The target was the Asp23/Gls24 family envelope stress response protein from Halorussus.

Target sequence: MRDRTNDRTADDHTDHDHTTMNALVIDATADLEVHVPRGGDGTLQDGIATVLDRNAAVDRTEVVDISGVTPTLNDLRVDASVRLRVHVEETVDDERDAVREAVADQFGVRAVSAVETDRSA

Starting minibinder sequence: SSPFGWYRWFFDFFRRQFAQSGNSEFYQRFDELYQRYLEILGRPASDEETEEELMRILREINELFKELRRLR

Computed backbone of the complex, before any changes:
Amino acid sequence: MRDRTNDRTADDHTDHDHTTMNALVIDATADLEVHVPRGGDGTLQDGIATVLDRNAAVDRTEVVDISGVTPTLNDLRVDASVRLRVHVEETVDDERDAVREAVADQFGVRAVSAVETDRSA
Amino acid sequence: SSPFGWYRWFFDFFRRQFAQSGNSEFYQRFDELYQRYLEILGRPASDEETEEELMRILREINELFKELRRLR
Repeated sequence: MRDRTNDRTADDHTDHDHTTMNALVIDATADLEVHVPRGGDGTLQDGIATVLDRNAAVDRTEVVDISGVTPTLNDLRVDASVRLRVHVEETVDDERDAVREAVADQFGVRAVSAVETDRSA
Repeated sequence: SSPFGWYRWFFDFFRRQFAQSGNSEFYQRFDELYQRYLEILGRPASDEETEEELMRILREINELFKELRRLR
């Protein structure tokens, strides 16, 4: 009795549960610019994954390639290719654009491009 | 921490890249840039000329890396 998404009959607290069930899980690859500290625990790749994983929509990150590292006064600007798992709203028409927007919303992430997607289910 | 922030992840990443390339000429060119960086670490941090030279060194390392990638 839950499949209908009927807001009309049960306008009580059950709406909360339906919102949780409306997320799509998408496996994606992308090219992006990310800003990371100049150093820390682990490797540069670990730092990149940490920044990307701060995003509530991103479940995990694997750094596939690093094509450039440009130092600034306070951080490193990294051009990277990443594989990540992204949670987006079920109602999106364009999965690539939804992933791009979700990932780019994270502080320190810019210039997200070349997004390729595959649904995990 | 140092006045220039050490740039530890930067230098660790590039050292590994040039060492793993199997091309000793690229590694030697990287090492020369790294030695110039070490000289800068001994200077006062507030000098604009020093900051400009540091940024040139770091940019040159990036350009060297791009050259290496084009050979692959």

All structures and effects described here are model predictions, and none has been checked by experiment.

## Trial 1: R69K

Binder R69, in helix 3, formed a salt bridge with target D65, hydrogen-bonded to the I66 backbone and rested against S67. Its mutation to lysine was predicted to be harmless but brought no gain, so the starting design remained the incumbent. K69 made no lasting contact, binder F65 lost target S67, and binder W6 gained target R38. The arginine's interactions therefore seemed dispensable, or at least easily offset.

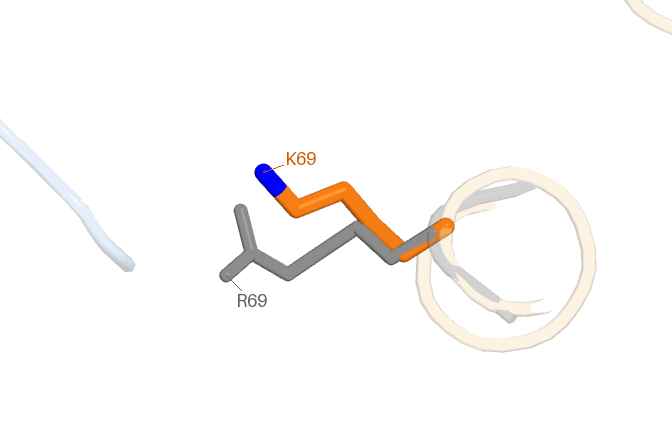
R69K, with the old side chain in gray and the new one in orange; target residues, where drawn in close-ups, are blue. These views use one predicted model apiece and draw its polar contacts as dashes; the text counts only contacts that most of the models share.

## Trial 2: F13I

In helix 1, binder F13 lay against target L44, I66 and V69. Isoleucine here was predicted to be strongly harmful. The variant could not be placed reliably on the target, perhaps because a shorter, β-branched side chain could not span this hydrophobic patch.

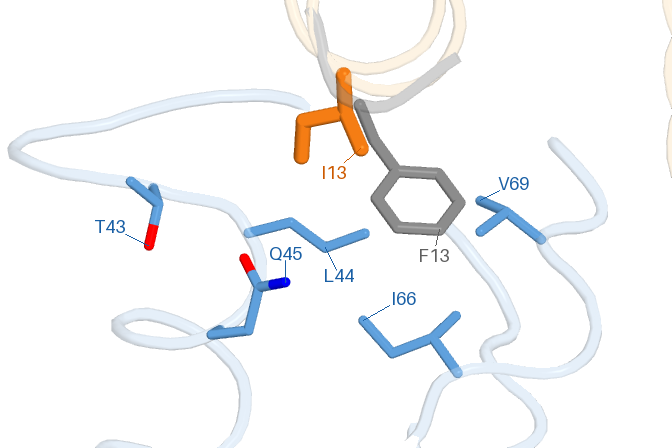
F13I with target T43, L44, Q45, I66 and V69.

## Trial 3: R8I and F10M

Two helix 1 residues changed together: R8, which shared a backbone-to-backbone hydrogen bond with target R38, and F10, which touched target V69, P71 and L76. The pair was predicted to be harmful. M10 kept all three partners, I8 had no persistent contact, and binder W6 settled against target R38. The lost hydrogen bond or the lost aromatic ring may have been responsible, but the trial did not separate them.

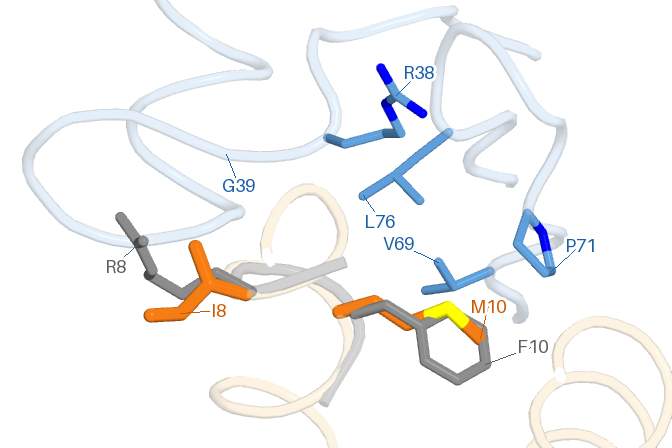
R8I and F10M with target R38, G39, V69, P71 and L76.

## Trial 4: M55L

Binder M55, in helix 3, contacted target P71 and T72. Leucine was predicted to be very helpful, and the variant became the incumbent. L55 retained both contacts and added target L73, while binder R59 came to rest against target P71. The branched, less flexible side chain probably fitted better where this target strand turns into a loop.

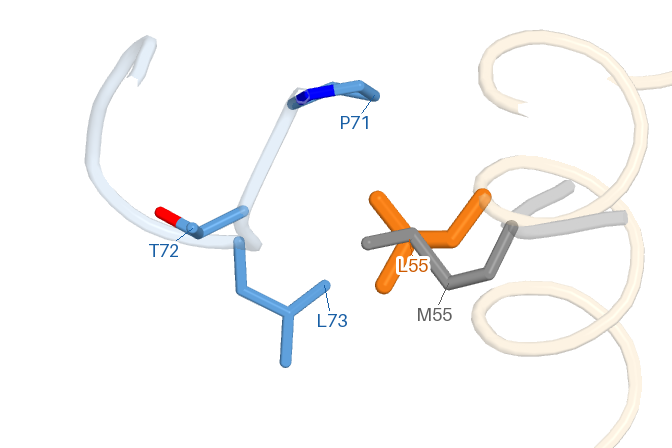
M55L beside target P71, T72 and L73.

## Trial 5: W9A

Binder W9, in helix 1, nestled among target V36 through G40, T43, L44 and G47. It also hydrogen-bonded to the backbone of target G40 and G42 and, through its own backbone, to that of R38. Truncation to alanine was predicted to be very harmful. No dependable binding geometry emerged, suggesting that a methyl group left too much of this site empty.

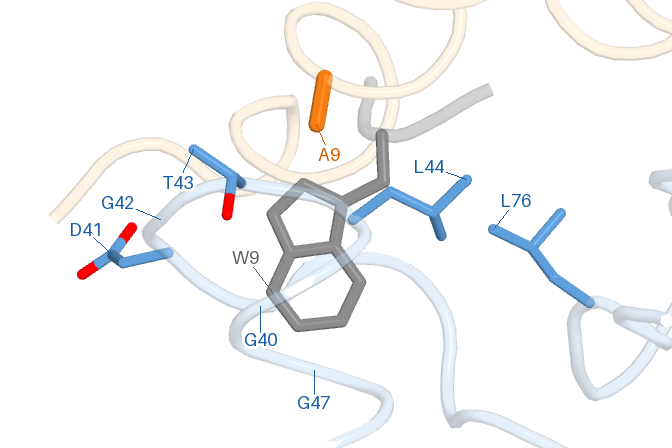
W9A with target G40 through L44, G47 and L76.

## Trial 6: R8E and F65L

In the incumbent, R8 of helix 1 hydrogen-bonded to the target backbone at R38 and G40, and F65 of helix 3 touched target S67. Together, the mutations were predicted to be strongly harmful. The modelled complex was too uncertain for contacts to be assigned. A negative charge near target D41 or the loss of the ring in helix 3 could have contributed, though neither was isolated.

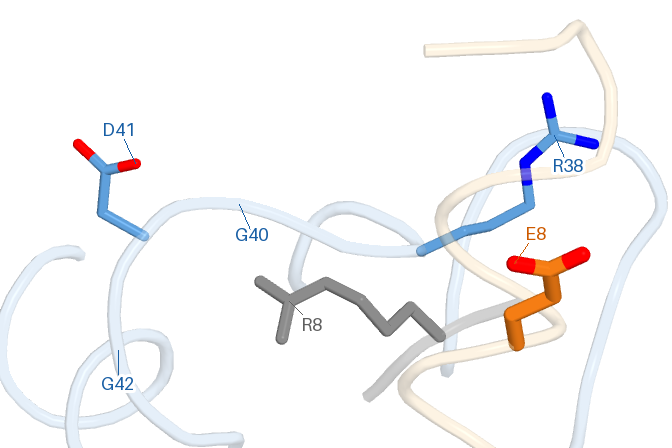
R8E with target R38, G40, D41 and G42.

## Trial 7: F13V

Valine replaced binder F13, the helix 1 ring covering target L44, I66 and V69. The change was predicted to be very harmful. As with isoleucine, the binder found no reliable position. Hydrophobicity alone appeared insufficient, since both substitutes lack phenylalanine's reach and flat surface.

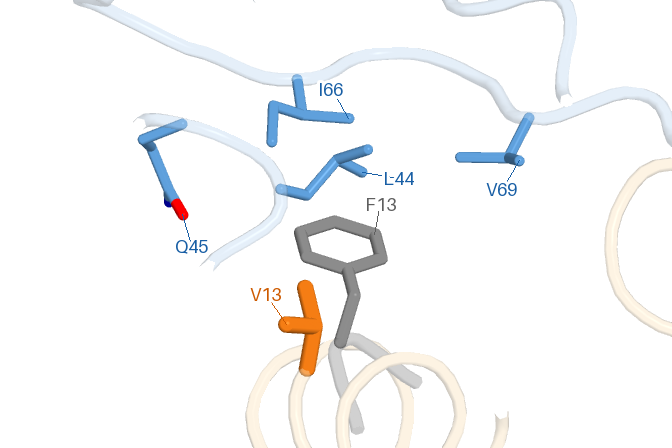
F13V beside target L44, Q45, I66 and V69.

## Trial 8: N62E

Binder N62, in helix 3, touched target V69 and hydrogen-bonded to its backbone. Glutamate was predicted to be harmful. E62 instead touched and hydrogen-bonded to target T70, while binder L55 lost target P71 and T72 and binder R59 lost target P71. Unlike an amide, a carboxylate cannot donate a hydrogen bond to a backbone carbonyl, and the change of partner may have shifted helix 3 against the target strand.

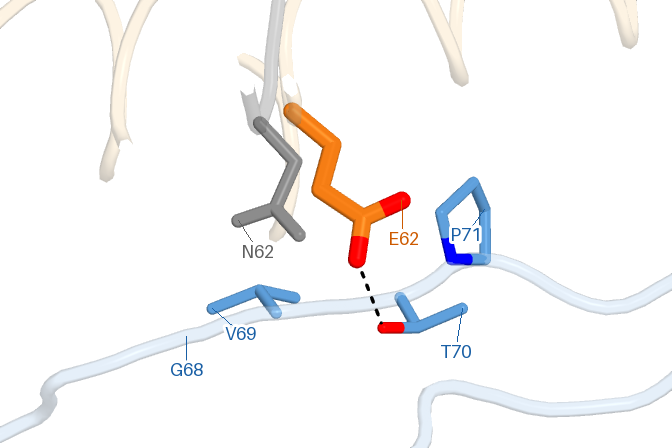
N62E with target G68, V69, T70 and P71.

## Trial 9: W9H

Histidine took the place of binder W9, which lay along the target loop from P37 to T43 and against V36, L44 and G47. This mutation was predicted to be strongly harmful. It gave no trustworthy arrangement of the complex. Although aromatic and capable of hydrogen bonding, histidine was probably too polar to replace the larger indole ring.

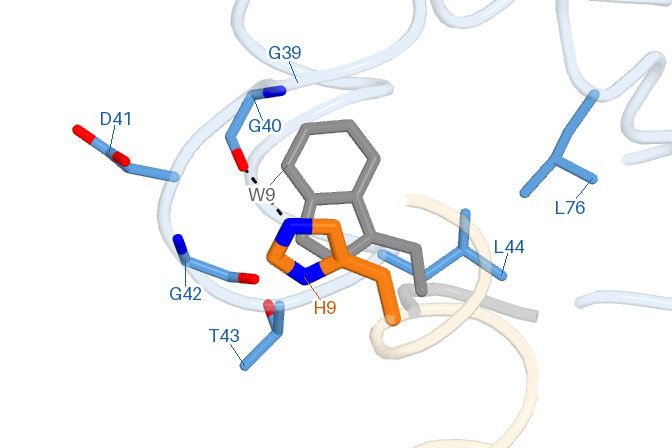
W9H with target G39 through L44 and L76.

## Trial 10: F65M

Binder F65, in helix 3, had target S67 as its partner. Methionine was predicted to be very harmful, leaving the binder's placement uncertain. The contacts did not explain this, since the same interaction had disappeared without penalty in trial 1. The ring may instead have supported the binder's own fold.

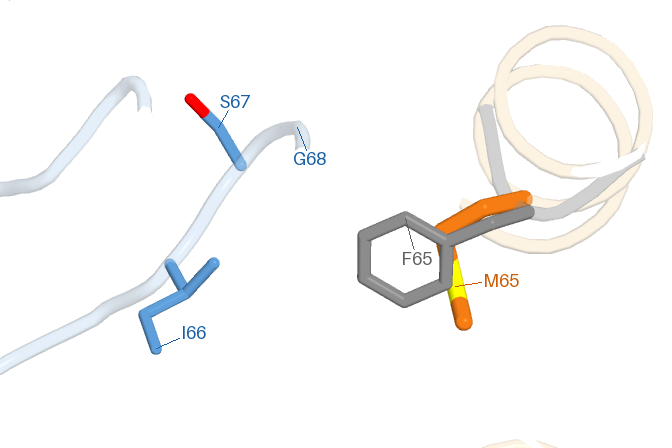
F65M beside target I66, S67 and G68.

## Trial 11: L58M

In helix 3, binder L58 leaned on target P71. Methionine was predicted to be helpful and joined M55L in the incumbent. M58 still touched target P71, whereas binder Y7 and F10 no longer did, and Y7 gained a hydrogen bond to the backbone of target L73. A longer, more flexible side chain may have fitted the proline better, although these mixed changes offered no clear explanation.

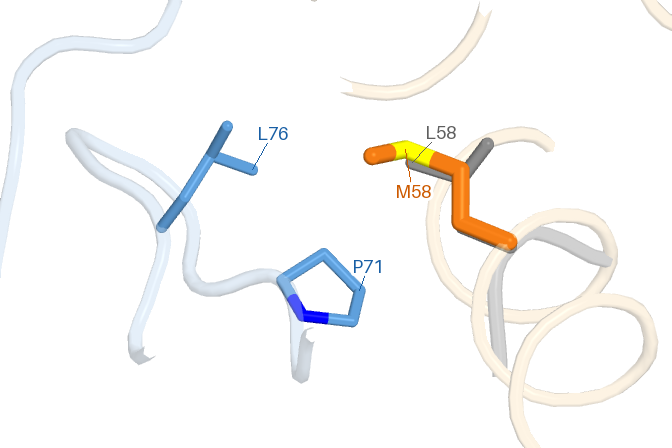
L58M with target P71 and L76.

## Trial 12: W6E and F14I

Binder W6, in the loop before helix 1, had no consistent target partner, and F14, within that helix, touched target V69. The combination was predicted to be helpful, and both mutations were carried forward. E6 formed a salt bridge with target R38, while I14 made no lasting contact. Binder Y7 and F10 regained target P71, and binder R59 hydrogen-bonded to that proline's backbone. The new charge pair was a plausible contributor, but neither mutation was tried alone.

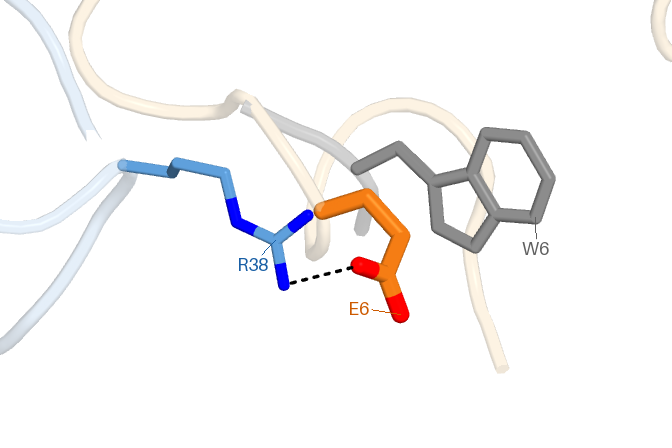
W6E with target R38.

## Trial 13: F10H and F13H

Histidines replaced two helix 1 rings: F10, against target V69, P71 and L76, and F13, against target L44, I66 and V69. The double mutation was predicted to be very harmful. No reliable interface was obtained, probably because polar rings are costly to bury on a hydrophobic surface. Each mutation's share was unknown.

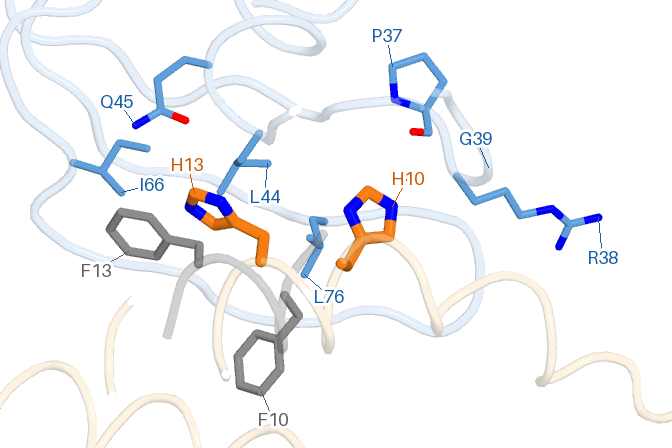
F10H and F13H with target P37, R38, G39, L44, Q45, I66 and L76.

## Trial 14: M58Q

The incumbent's M58, in helix 3, rested on target P71. Glutamine was predicted to be strongly harmful. Q58 kept that contact, though binder R59 no longer packed against the proline, a change that hardly explained so large an effect. Because leucine and methionine both fared better, the cost of burying a polar amide was a likely cause.

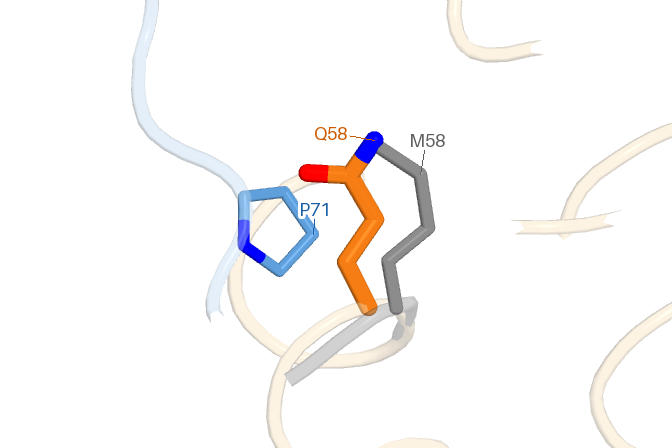
M58Q beside target P71.

## Trial 15: E6V and F13D

Binder loop residue E6 formed the salt bridge with target R38, and F13 of helix 1 covered target L44, I66 and V69. Changing both was predicted to be very harmful, and the variant could not be positioned with confidence. Placing aspartate on a hydrophobic patch was probably unfavorable, but removal of the salt bridge may also have mattered.

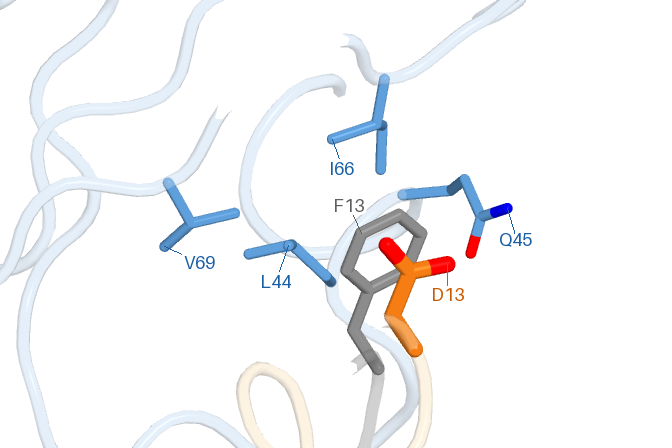
F13D with target L44, Q45, I66 and V69.

## Trial 16: W9L

Leucine replaced binder W9, which packed broadly between target V36 and G47 and hydrogen-bonded to the target backbone at R38, G40 and G42. The mutation was predicted to be harmless, with no real gain, and the incumbent was retained. L9 preserved the backbone bond to target R38 and touched R38, G39, T43 and L44. The tryptophan's other contacts were lost, as was the packing of binder R59 on target P71. Set beside alanine and histidine, leucine suggested that hydrophobic bulk mattered more here than aromaticity or the additional hydrogen bonds.

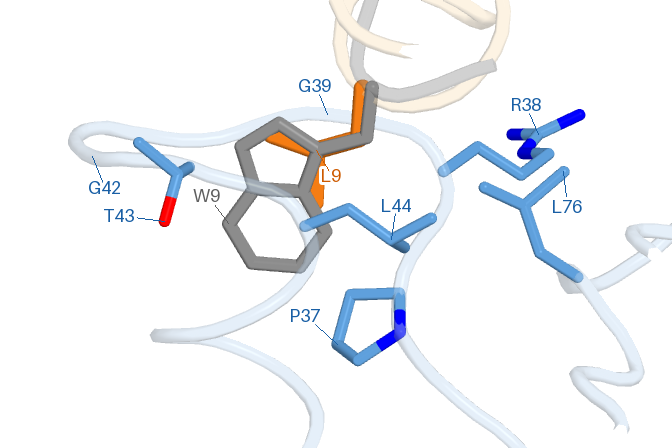
W9L with target P37, R38, G39, G42, T43, L44 and L76.

## Final design and target preferences

The best design was that of trial 12, carrying W6E, F14I, M55L and L58M. It was predicted to be far better than the starting design, and its interface was modelled with confidence.

Final sequence: SSPFGEYRWFFDFIRRQFAQSGNSEFYQRFDELYQRYLEILGRPASDEETEEELLRIMREINELFKELRRLR

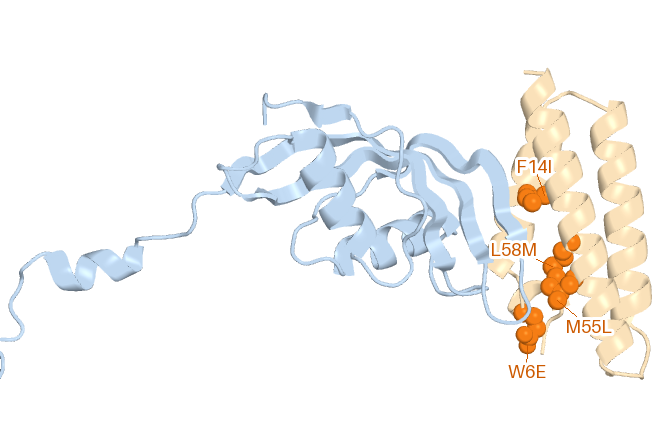
The final complex, with the target in pale blue, the binder in pale orange and the side chains that differ from the start as orange spheres.

The predictions favored a binder that covered the target's hydrophobic surface at L44, I66, V69, P71 and L76 and hydrogen-bonded to the adjoining backbone. In binder helix 1, this meant a bulky hydrophobic residue at position 9 (tryptophan or leucine) and phenylalanine at 13. Binder R8 and F10 also appeared worth keeping, and E6 opposite target R38 appeared useful, though all three were changed only in pairs. Binder Y7 contacted target R38, P71, T72 and L76 but was never varied.

In binder helix 3, the predictions favored leucine at 55 and methionine at 58 around target P71, asparagine at 62 beside the backbone of target V69, and phenylalanine at 65. Position 69 accepted arginine or lysine. They disfavored alanine or histidine at binder position 9, β-branched side chains and probably polar ones at 13, a polar amide at 58, glutamate at 62 and methionine in place of the ring at 65.